Researcher: The target is the Caulobacter toxin RelE3: MKSVELGPRARRDLTKLRRWLLNRAPSAADRAIDLILSRAEQLAQHSDLGRRKSQNMRELYVSFGAHGYVLQYRVYPDAVVIARIRHSLERR

The starting binder is a nanobody: QLQLVESGGGLVQAGGSMRLSCAASGSFSGYPYGWHRQAPGKQRELVAAIGFFRTKYDDSVKGRFTISRDNTKNTVYLQMNSLKVEDTAVYYCARLGFASFTADYWGQGTQVTVSS

Folding the sequences together gives this model.
Amino acid sequence: MKSVELGPRARRDLTKLRRWLLNRAPSAADRAIDLILSRAEQLAQHSDLGRRKSQNMRELYVSFGAHGYVLQYRVYPDAVVIARIRHSLERR
Amino acid sequence: QLQLVESGGGLVQAGGSMRLSCAASGSFSGYPYGWHRQAPGKQRELVAAIGFFRTKYDDSVKGRFTISRDNTKNTVYLQMNSLKVEDTAVYYCARLGFASFTADYWGQGTQVTVSS
């Protein structure tokens, strides 16, 4: 089991995302943030859930409604560090 | 490597106040933290947790205890007011999971004793 940490940019990403959701869809904001954090926590036991992007970089897609979010994370022997949290526009 | 070091415990009269501190080494800002306590003969129980956007308190301490953090000092605090004899316990600082608030790393603990 690995520790899971939100890196500094990911923390800023999550704060901005939450602010945006509270302004646009306040009833959904907490649910979306809770889902993202729950999926990130799953990486402690399942660090290979996301698609490999490089030697130690992976991306996990989190589906919510018609859109989704991407967790970009690095995998180390004893830790997972979430590097970025981005909104995913599936039909771009 | 993470180290969690609690301080601020001791003896206090009922109705009094006390502030606990927990200094963390290593990466601090990327995790939730919390305080648990263990009274003699009882299991360790969550007292308060501070996540990225929310706090959580055990019902027995709501309105009396306040958890806070200072990311510039890598420190989490527990302000305990209106202390009761029932609050007597060893208080542990812990690093928590993002959503579950399950502890995955513990400090050594600090004794809080509330006398009548």
């Amino acid at each position: 089991m690995k520790s899971v940490e939100l890196g500094p940019r990911a923390r800023r990403d999550l704060t901005k995302l939450r602010r945006w959701l509270l302004n646009r869809a306040p009833s959904a904001a907490d649910r979306a943030i809770d889902l993202i954090l729950s999926r990130a926590e799953q990486l402690a036991q399942h660090s290979d859930l996301g698609r490999r992007k490089s030697q130690n970089m992976r991306e996990l897609y989190v589906s919510f409604g018609a859109h989704g979010y991407v967790l970009q994370y690095r995998v180390y022997p004893d830790a997972v560090v979430i590097a970025r949290i981005r909104h995913s526009l599936e039909r771009r | 490597q993470l180290q969690l070091v609690e301080s601020g415990g001791g003896l206090v009269q009922a109705g009094g106040s006390m502030r606990l501190s927990c200094a963390a080494s290593g990466s601090f800002s990327g995790y939730p933290y919390g305080w648990h306590r263990q009274a003699p003969g009882k299991q360790r129980e969550l007292v308060a947790a501070i996540g990225f956007f929310r706090t959580k308190y055990d019902d027995s301490v709501k309105g009396r205890f306040t958890i806070s953090r200072d990311n510039t000092k890598n420190t989490v605090y527990l302000q305990m007011n209106s202390l009761k004899v029932e609050d007597t316990a060893v208080y542990y600082c812990a690093r928590l999971g993002f959503a579950s608030f399950t502890a995955d790393y513990w400090g050594q603990g600090t004794q809080v004793t509330v006398s009548s």

Where do they meet?

Modeller: Every structure and binding outcome here is computed rather than measured. Numbering runs sequentially along each chain, not by an antibody scheme.

The nanobody's CDR1 lies against the target's strand at Val4, Glu5 and Leu6, and reaches its Arg11. CDR2 places two phenylalanines against Leu6 and the neighbouring helices. CDR3 spans strand and helix, with binder residues 98 to 100 all hydrogen bonding to the target's Glu41.

Researcher: Each step is compared with the reference, the best design so far. What does A99S in CDR3 do?

Modeller: It ranks about the same and is not kept. Like alanine, serine touches the target's Leu37 and Ser38 and bonds to Glu41 through its backbone, so the hydroxyl appears to add nothing.

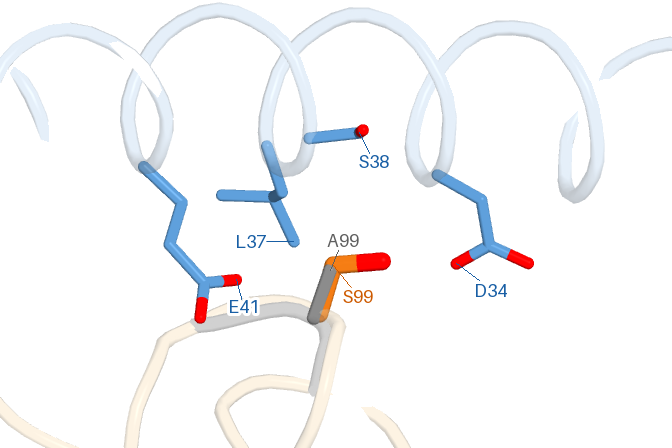
A99S near Leu37, Ser38 and Glu41, with the old side chain gray, the new one orange and target residues blue. Only one of the repeated predictions is pictured each time, with dashes for its possible hydrogen bonds; the discussion ignores those that don't recur across predictions.

Researcher: And F98Y, next door?

Modeller: Predicted binding is far weaker. Phenylalanine nestles among the target's Val4, Glu5, Leu6, Leu37 and Ala40, whereas tyrosine yields no reliable pose. This mostly nonpolar spot may lack room for a hydroxyl.

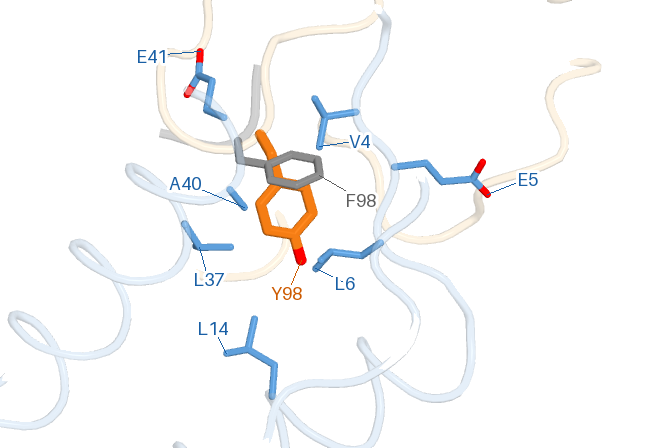
F98Y overlaid on the reference pose, among target Val4, Leu6, Leu37 and Ala40.

Researcher: What about F98R?

Modeller: By the model, it is far less likely to bind. Its placement is uncertain, but a long, charged side chain probably suits phenylalanine's greasy surroundings poorly.

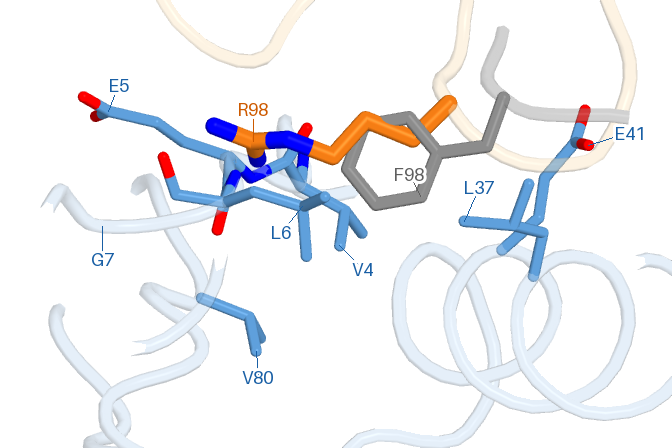
F98R overlaid on the reference pose, near target Val4, Leu6, Leu37 and Glu41.

Researcher: How does F52N in CDR2 fare?

Modeller: It ranks far lower. The ring rests on the target's Leu6 and Leu37, and with asparagine no convincing complex emerges. A small amide is presumably poor cover for two leucines.

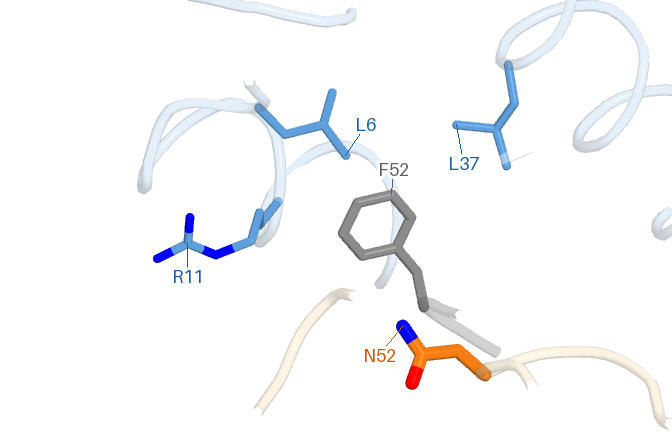
F52N beside target Leu6, Arg11 and Leu37.

Researcher: And G30M in CDR1?

Modeller: That replacement is expected to reduce affinity greatly. Glycine makes a backbone-to-backbone hydrogen bond with the target's Leu6. Methionine touches Leu6 and Arg11 but loses that bond. Binder Ser27 and Tyr31 also let go of target Glu5, and binder Phe52 shifts from Leu6 to Leu14, suggesting that the bulk unseats the loops.

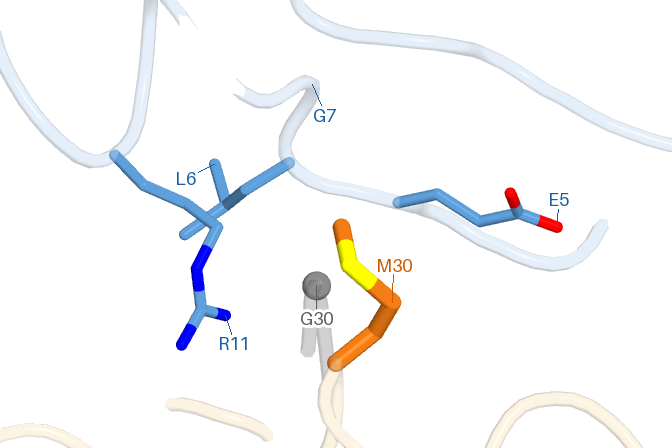
G30M beside target Glu5, Leu6 and Arg11.

Researcher: What happens with S29Q?

Modeller: It ranks higher and becomes the reference. Serine simply lies against the target's Arg11, while glutamine hydrogen bonds to it, plausibly thanks to its longer reach.

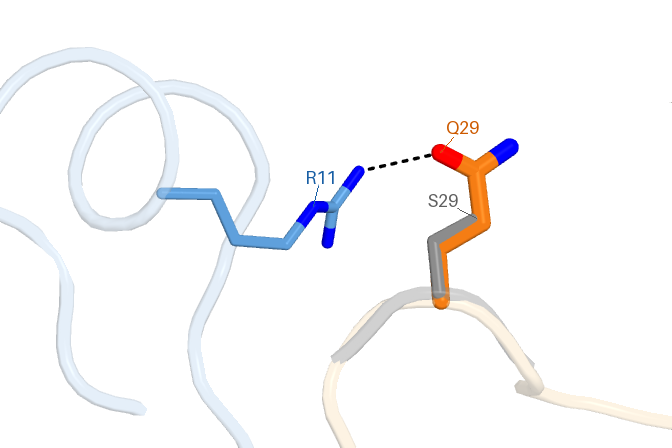
S29Q beside target Arg11.

Researcher: What about F53R in CDR2?

Modeller: This is expected to be a far weaker binder. Phenylalanine covers the target's Leu14, Thr15, Arg18 and Ile33. With arginine, the nanobody docks differently and the residue meets Val4 instead, so the ring probably anchors the original arrangement.

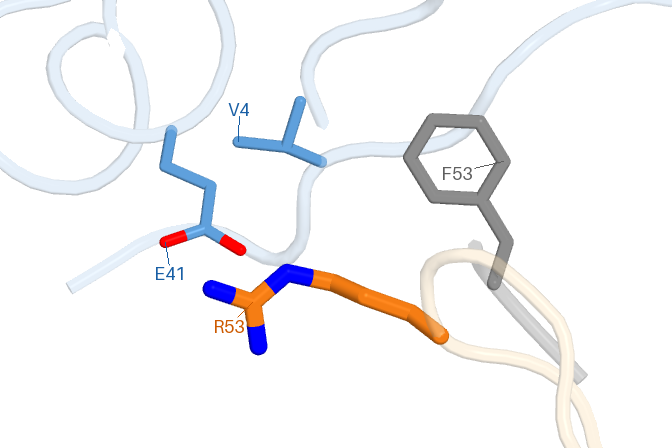
F53R near target Val4 and Glu41, with the old binder laid onto the new pose.

Researcher: And Y31K in CDR1?

Modeller: Predicted binding is weaker. Lysine keeps tyrosine's contact with the target's Glu5, without forming a salt bridge, and loses Val4. A new contact between binder Phe98 and target Glu41 apparently does not compensate.

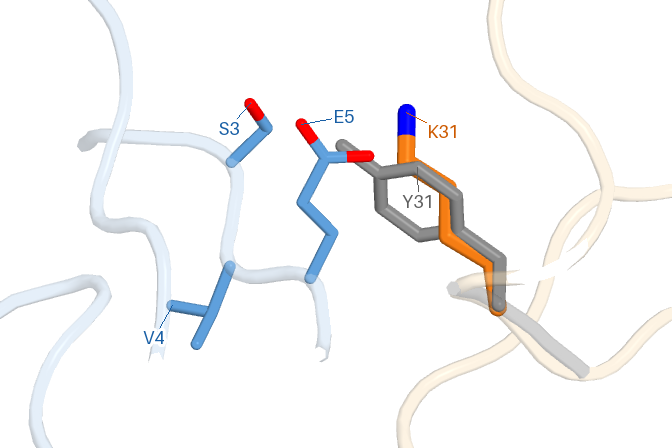
Y31K beside target Ser3, Val4 and Glu5.

Researcher: How does G30N compare?

Modeller: It ranks lower. Asparagine bonds to the backbone of the target's Leu6, and binder Tyr31 gains a bond to that of Val4. However, glycine's backbone pairing is lost, as is binder Ser27's bond to Glu5. The substitute bonds may explain why it costs less than methionine.

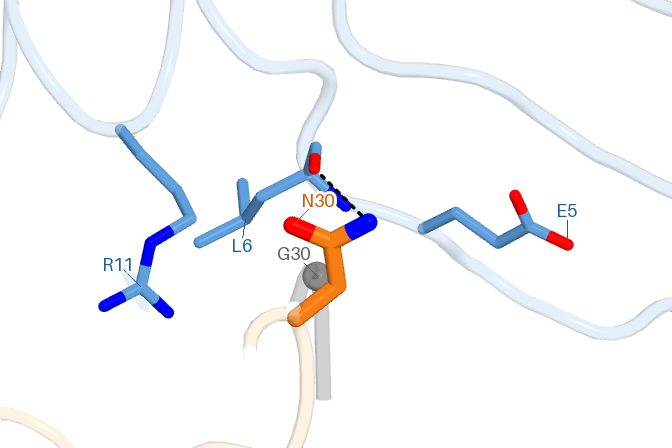
G30N beside target Glu5, Leu6 and Arg11.

Researcher: What does F98Y do now that the binder carries Gln29?

Modeller: It again ranks far lower. Phenylalanine's fit between strand and helix gives way to an uncertain pose, so the hydroxyl seems no better tolerated here.

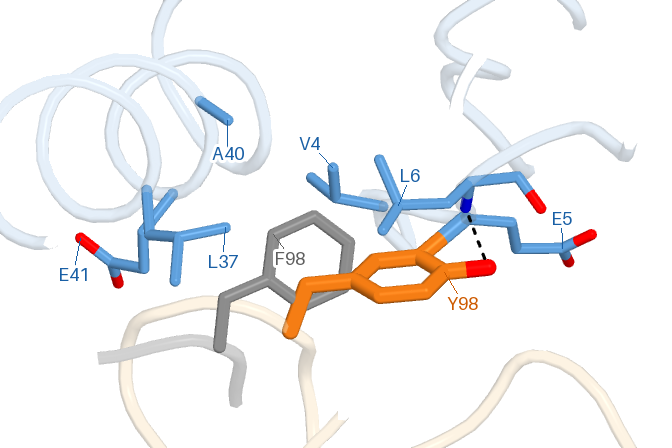
F98Y among target Val4, Leu6, Leu37 and Ala40.

Researcher: And G30L?

Modeller: The model makes it far less likely to bind. No dependable pose remains, and leucine probably crowds the close approach that lets glycine bond to the target's Leu6.

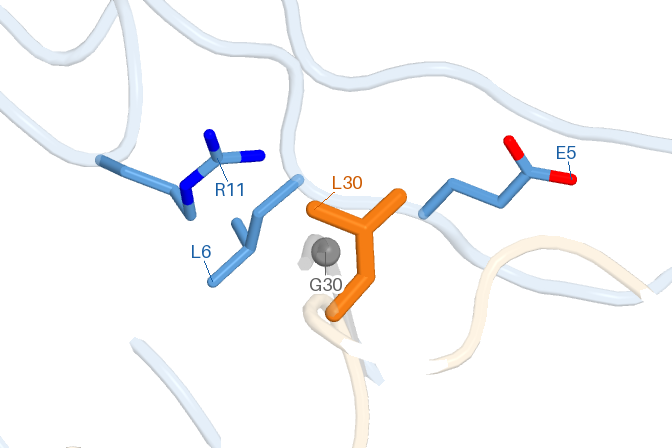
G30L beside target Glu5, Leu6 and Arg11.

Researcher: What comes of F98V?

Modeller: It is expected to enhance affinity, and joins Gln29 in the reference. Valine gives up the target's Glu5, Leu6 and Ala40, keeps Val4 and Leu37, and rests against Glu41 while retaining the backbone bond to it. Binder Tyr31 now touches and hydrogen bonds to target Ser3, and binder Phe52 reaches Arg11. A smaller nonpolar residue may let the other loops settle closer.

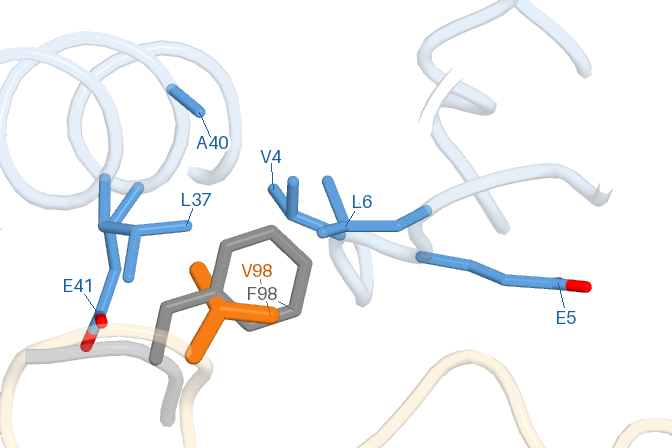
F98V among target Val4, Leu37 and Glu41.

Researcher: From there, what about Y31Q?

Modeller: Predicted binding is about unchanged, so the reference stays. Glutamine holds the target's Val4 and Glu5 but loses Ser3, and binder Gln29 loses its bond to Arg11. Neither hydrogen bond seems essential.

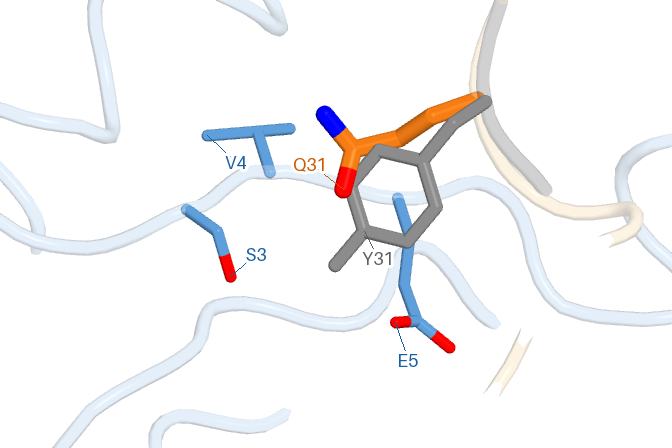
Y31Q beside target Ser3, Val4 and Glu5.

Researcher: And G30W?

Modeller: A far weaker binder is expected. The complex cannot be placed with confidence, and an indole is probably much too large where glycine meets the target's Leu6.

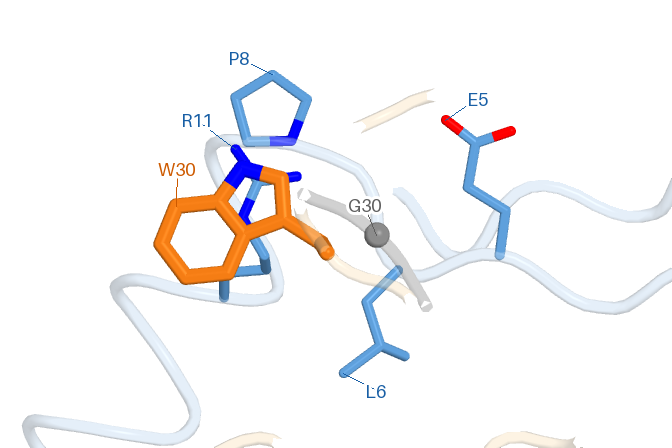
G30W overlaid on the reference pose, near target Leu6, Pro8 and Arg11.

Researcher: What does G97Q in CDR3 do?

Modeller: It ranks far lower. Glycine only grazes the target's Glu41 and the variant has no trustworthy pose, so contacts do not explain this. The loop may need glycine's small size or backbone freedom.

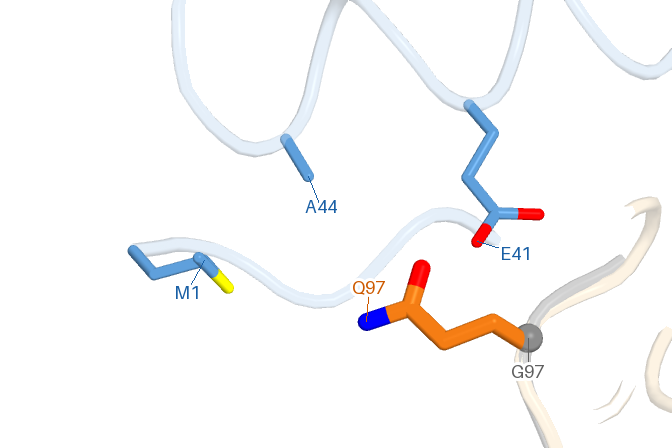
G97Q overlaid on the reference pose, near target Met1, Glu41 and Ala44.

Researcher: How about Y31M?

Modeller: It ranks about level and is not adopted. Methionine touches the target's Ser3 and Glu5, dropping Val4 and the Ser3 hydrogen bond. Losing Val4 may therefore not be the whole reason for lysine's result, though that step had a different reference.

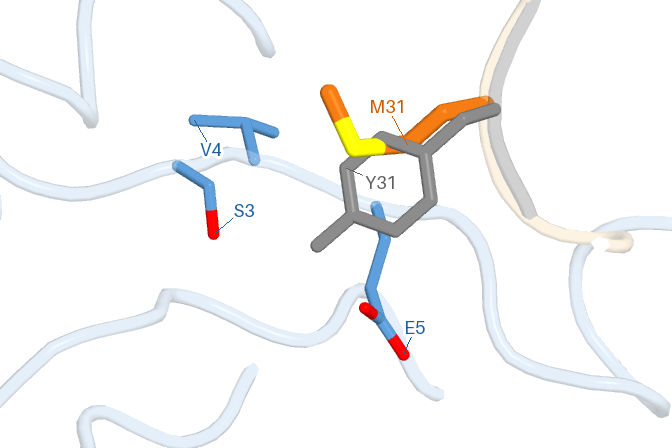
Y31M beside target Ser3, Val4 and Glu5.

Researcher: And Q29S, back to the starting residue?

Modeller: Expected affinity is about the same, and Gln29 stays. Serine loses the hydrogen bond and scarcely reaches the target's Arg11. Glutamine's earlier advantage is not evident alongside binder Val98, perhaps because Phe52 now also contacts that arginine.

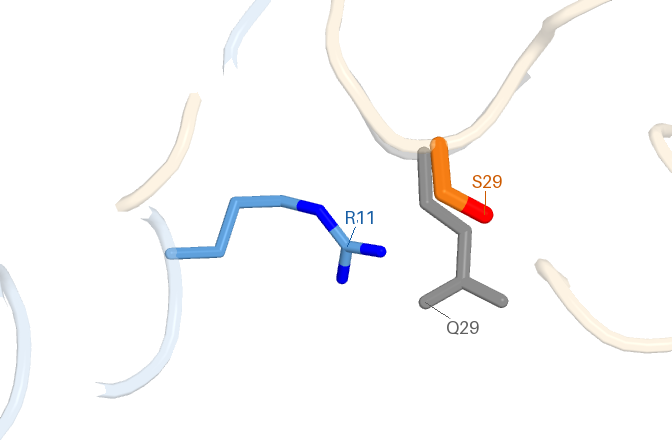
Q29S beside target Arg11.

Researcher: What about Y31F?

Modeller: Predicted binding holds steady, and tyrosine is retained. Phenylalanine covers the target's Ser3, Val4 and Glu5 without the hydrogen bond, suggesting that the hydroxyl contributes little.

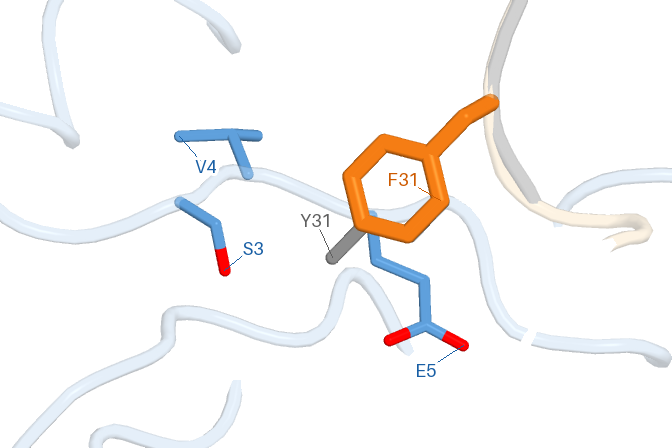
Y31F beside target Ser3, Val4 and Glu5.

Researcher: Which design is best overall?

Modeller: The one carrying S29Q and F98V, which ranks far higher than the start and has a confidently predicted interface: QLQLVESGGGLVQAGGSMRLSCAASGSFQGYPYGWHRQAPGKQRELVAAIGFFRTKYDDSVKGRFTISRDNTKNTVYLQMNSLKVEDTAVYYCARLGVASFTADYWGQGTQVTVSS

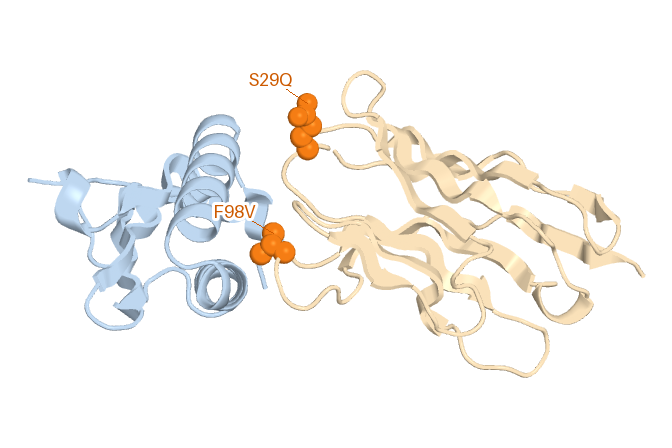
The final complex, with the target pale blue, the binder pale orange and the side chains changed by S29Q and F98V as orange spheres.

Researcher: What does this target want from a binder?

Modeller: The predictions favor close backbone contact at the strand and well-fitted nonpolar side chains beside it. Binder position 30 should stay glycine, paired with the target's Leu6, since all four replacements rank lower. Binder Phe52 and Phe53 cover hydrophobic surface, where asparagine and arginine, respectively, do badly. At 98, compact valine is favored over phenylalanine, while tyrosine and arginine are to be avoided. Gly97 is best kept too.

Around that core, binder residues 98 to 100 hydrogen bond to the target's Glu41, Ser27 bonds to its Glu5, and Arg54 forms a salt bridge with its Asp34, though no step isolates the worth of these bonds.

Other binder positions are more forgiving. Position 99 accepts alanine or serine, and 29 takes glutamine or serine once Val98 is present. At 31, the predictions accept tyrosine, phenylalanine, methionine or glutamine, but disfavor lysine in the one setting where it appears.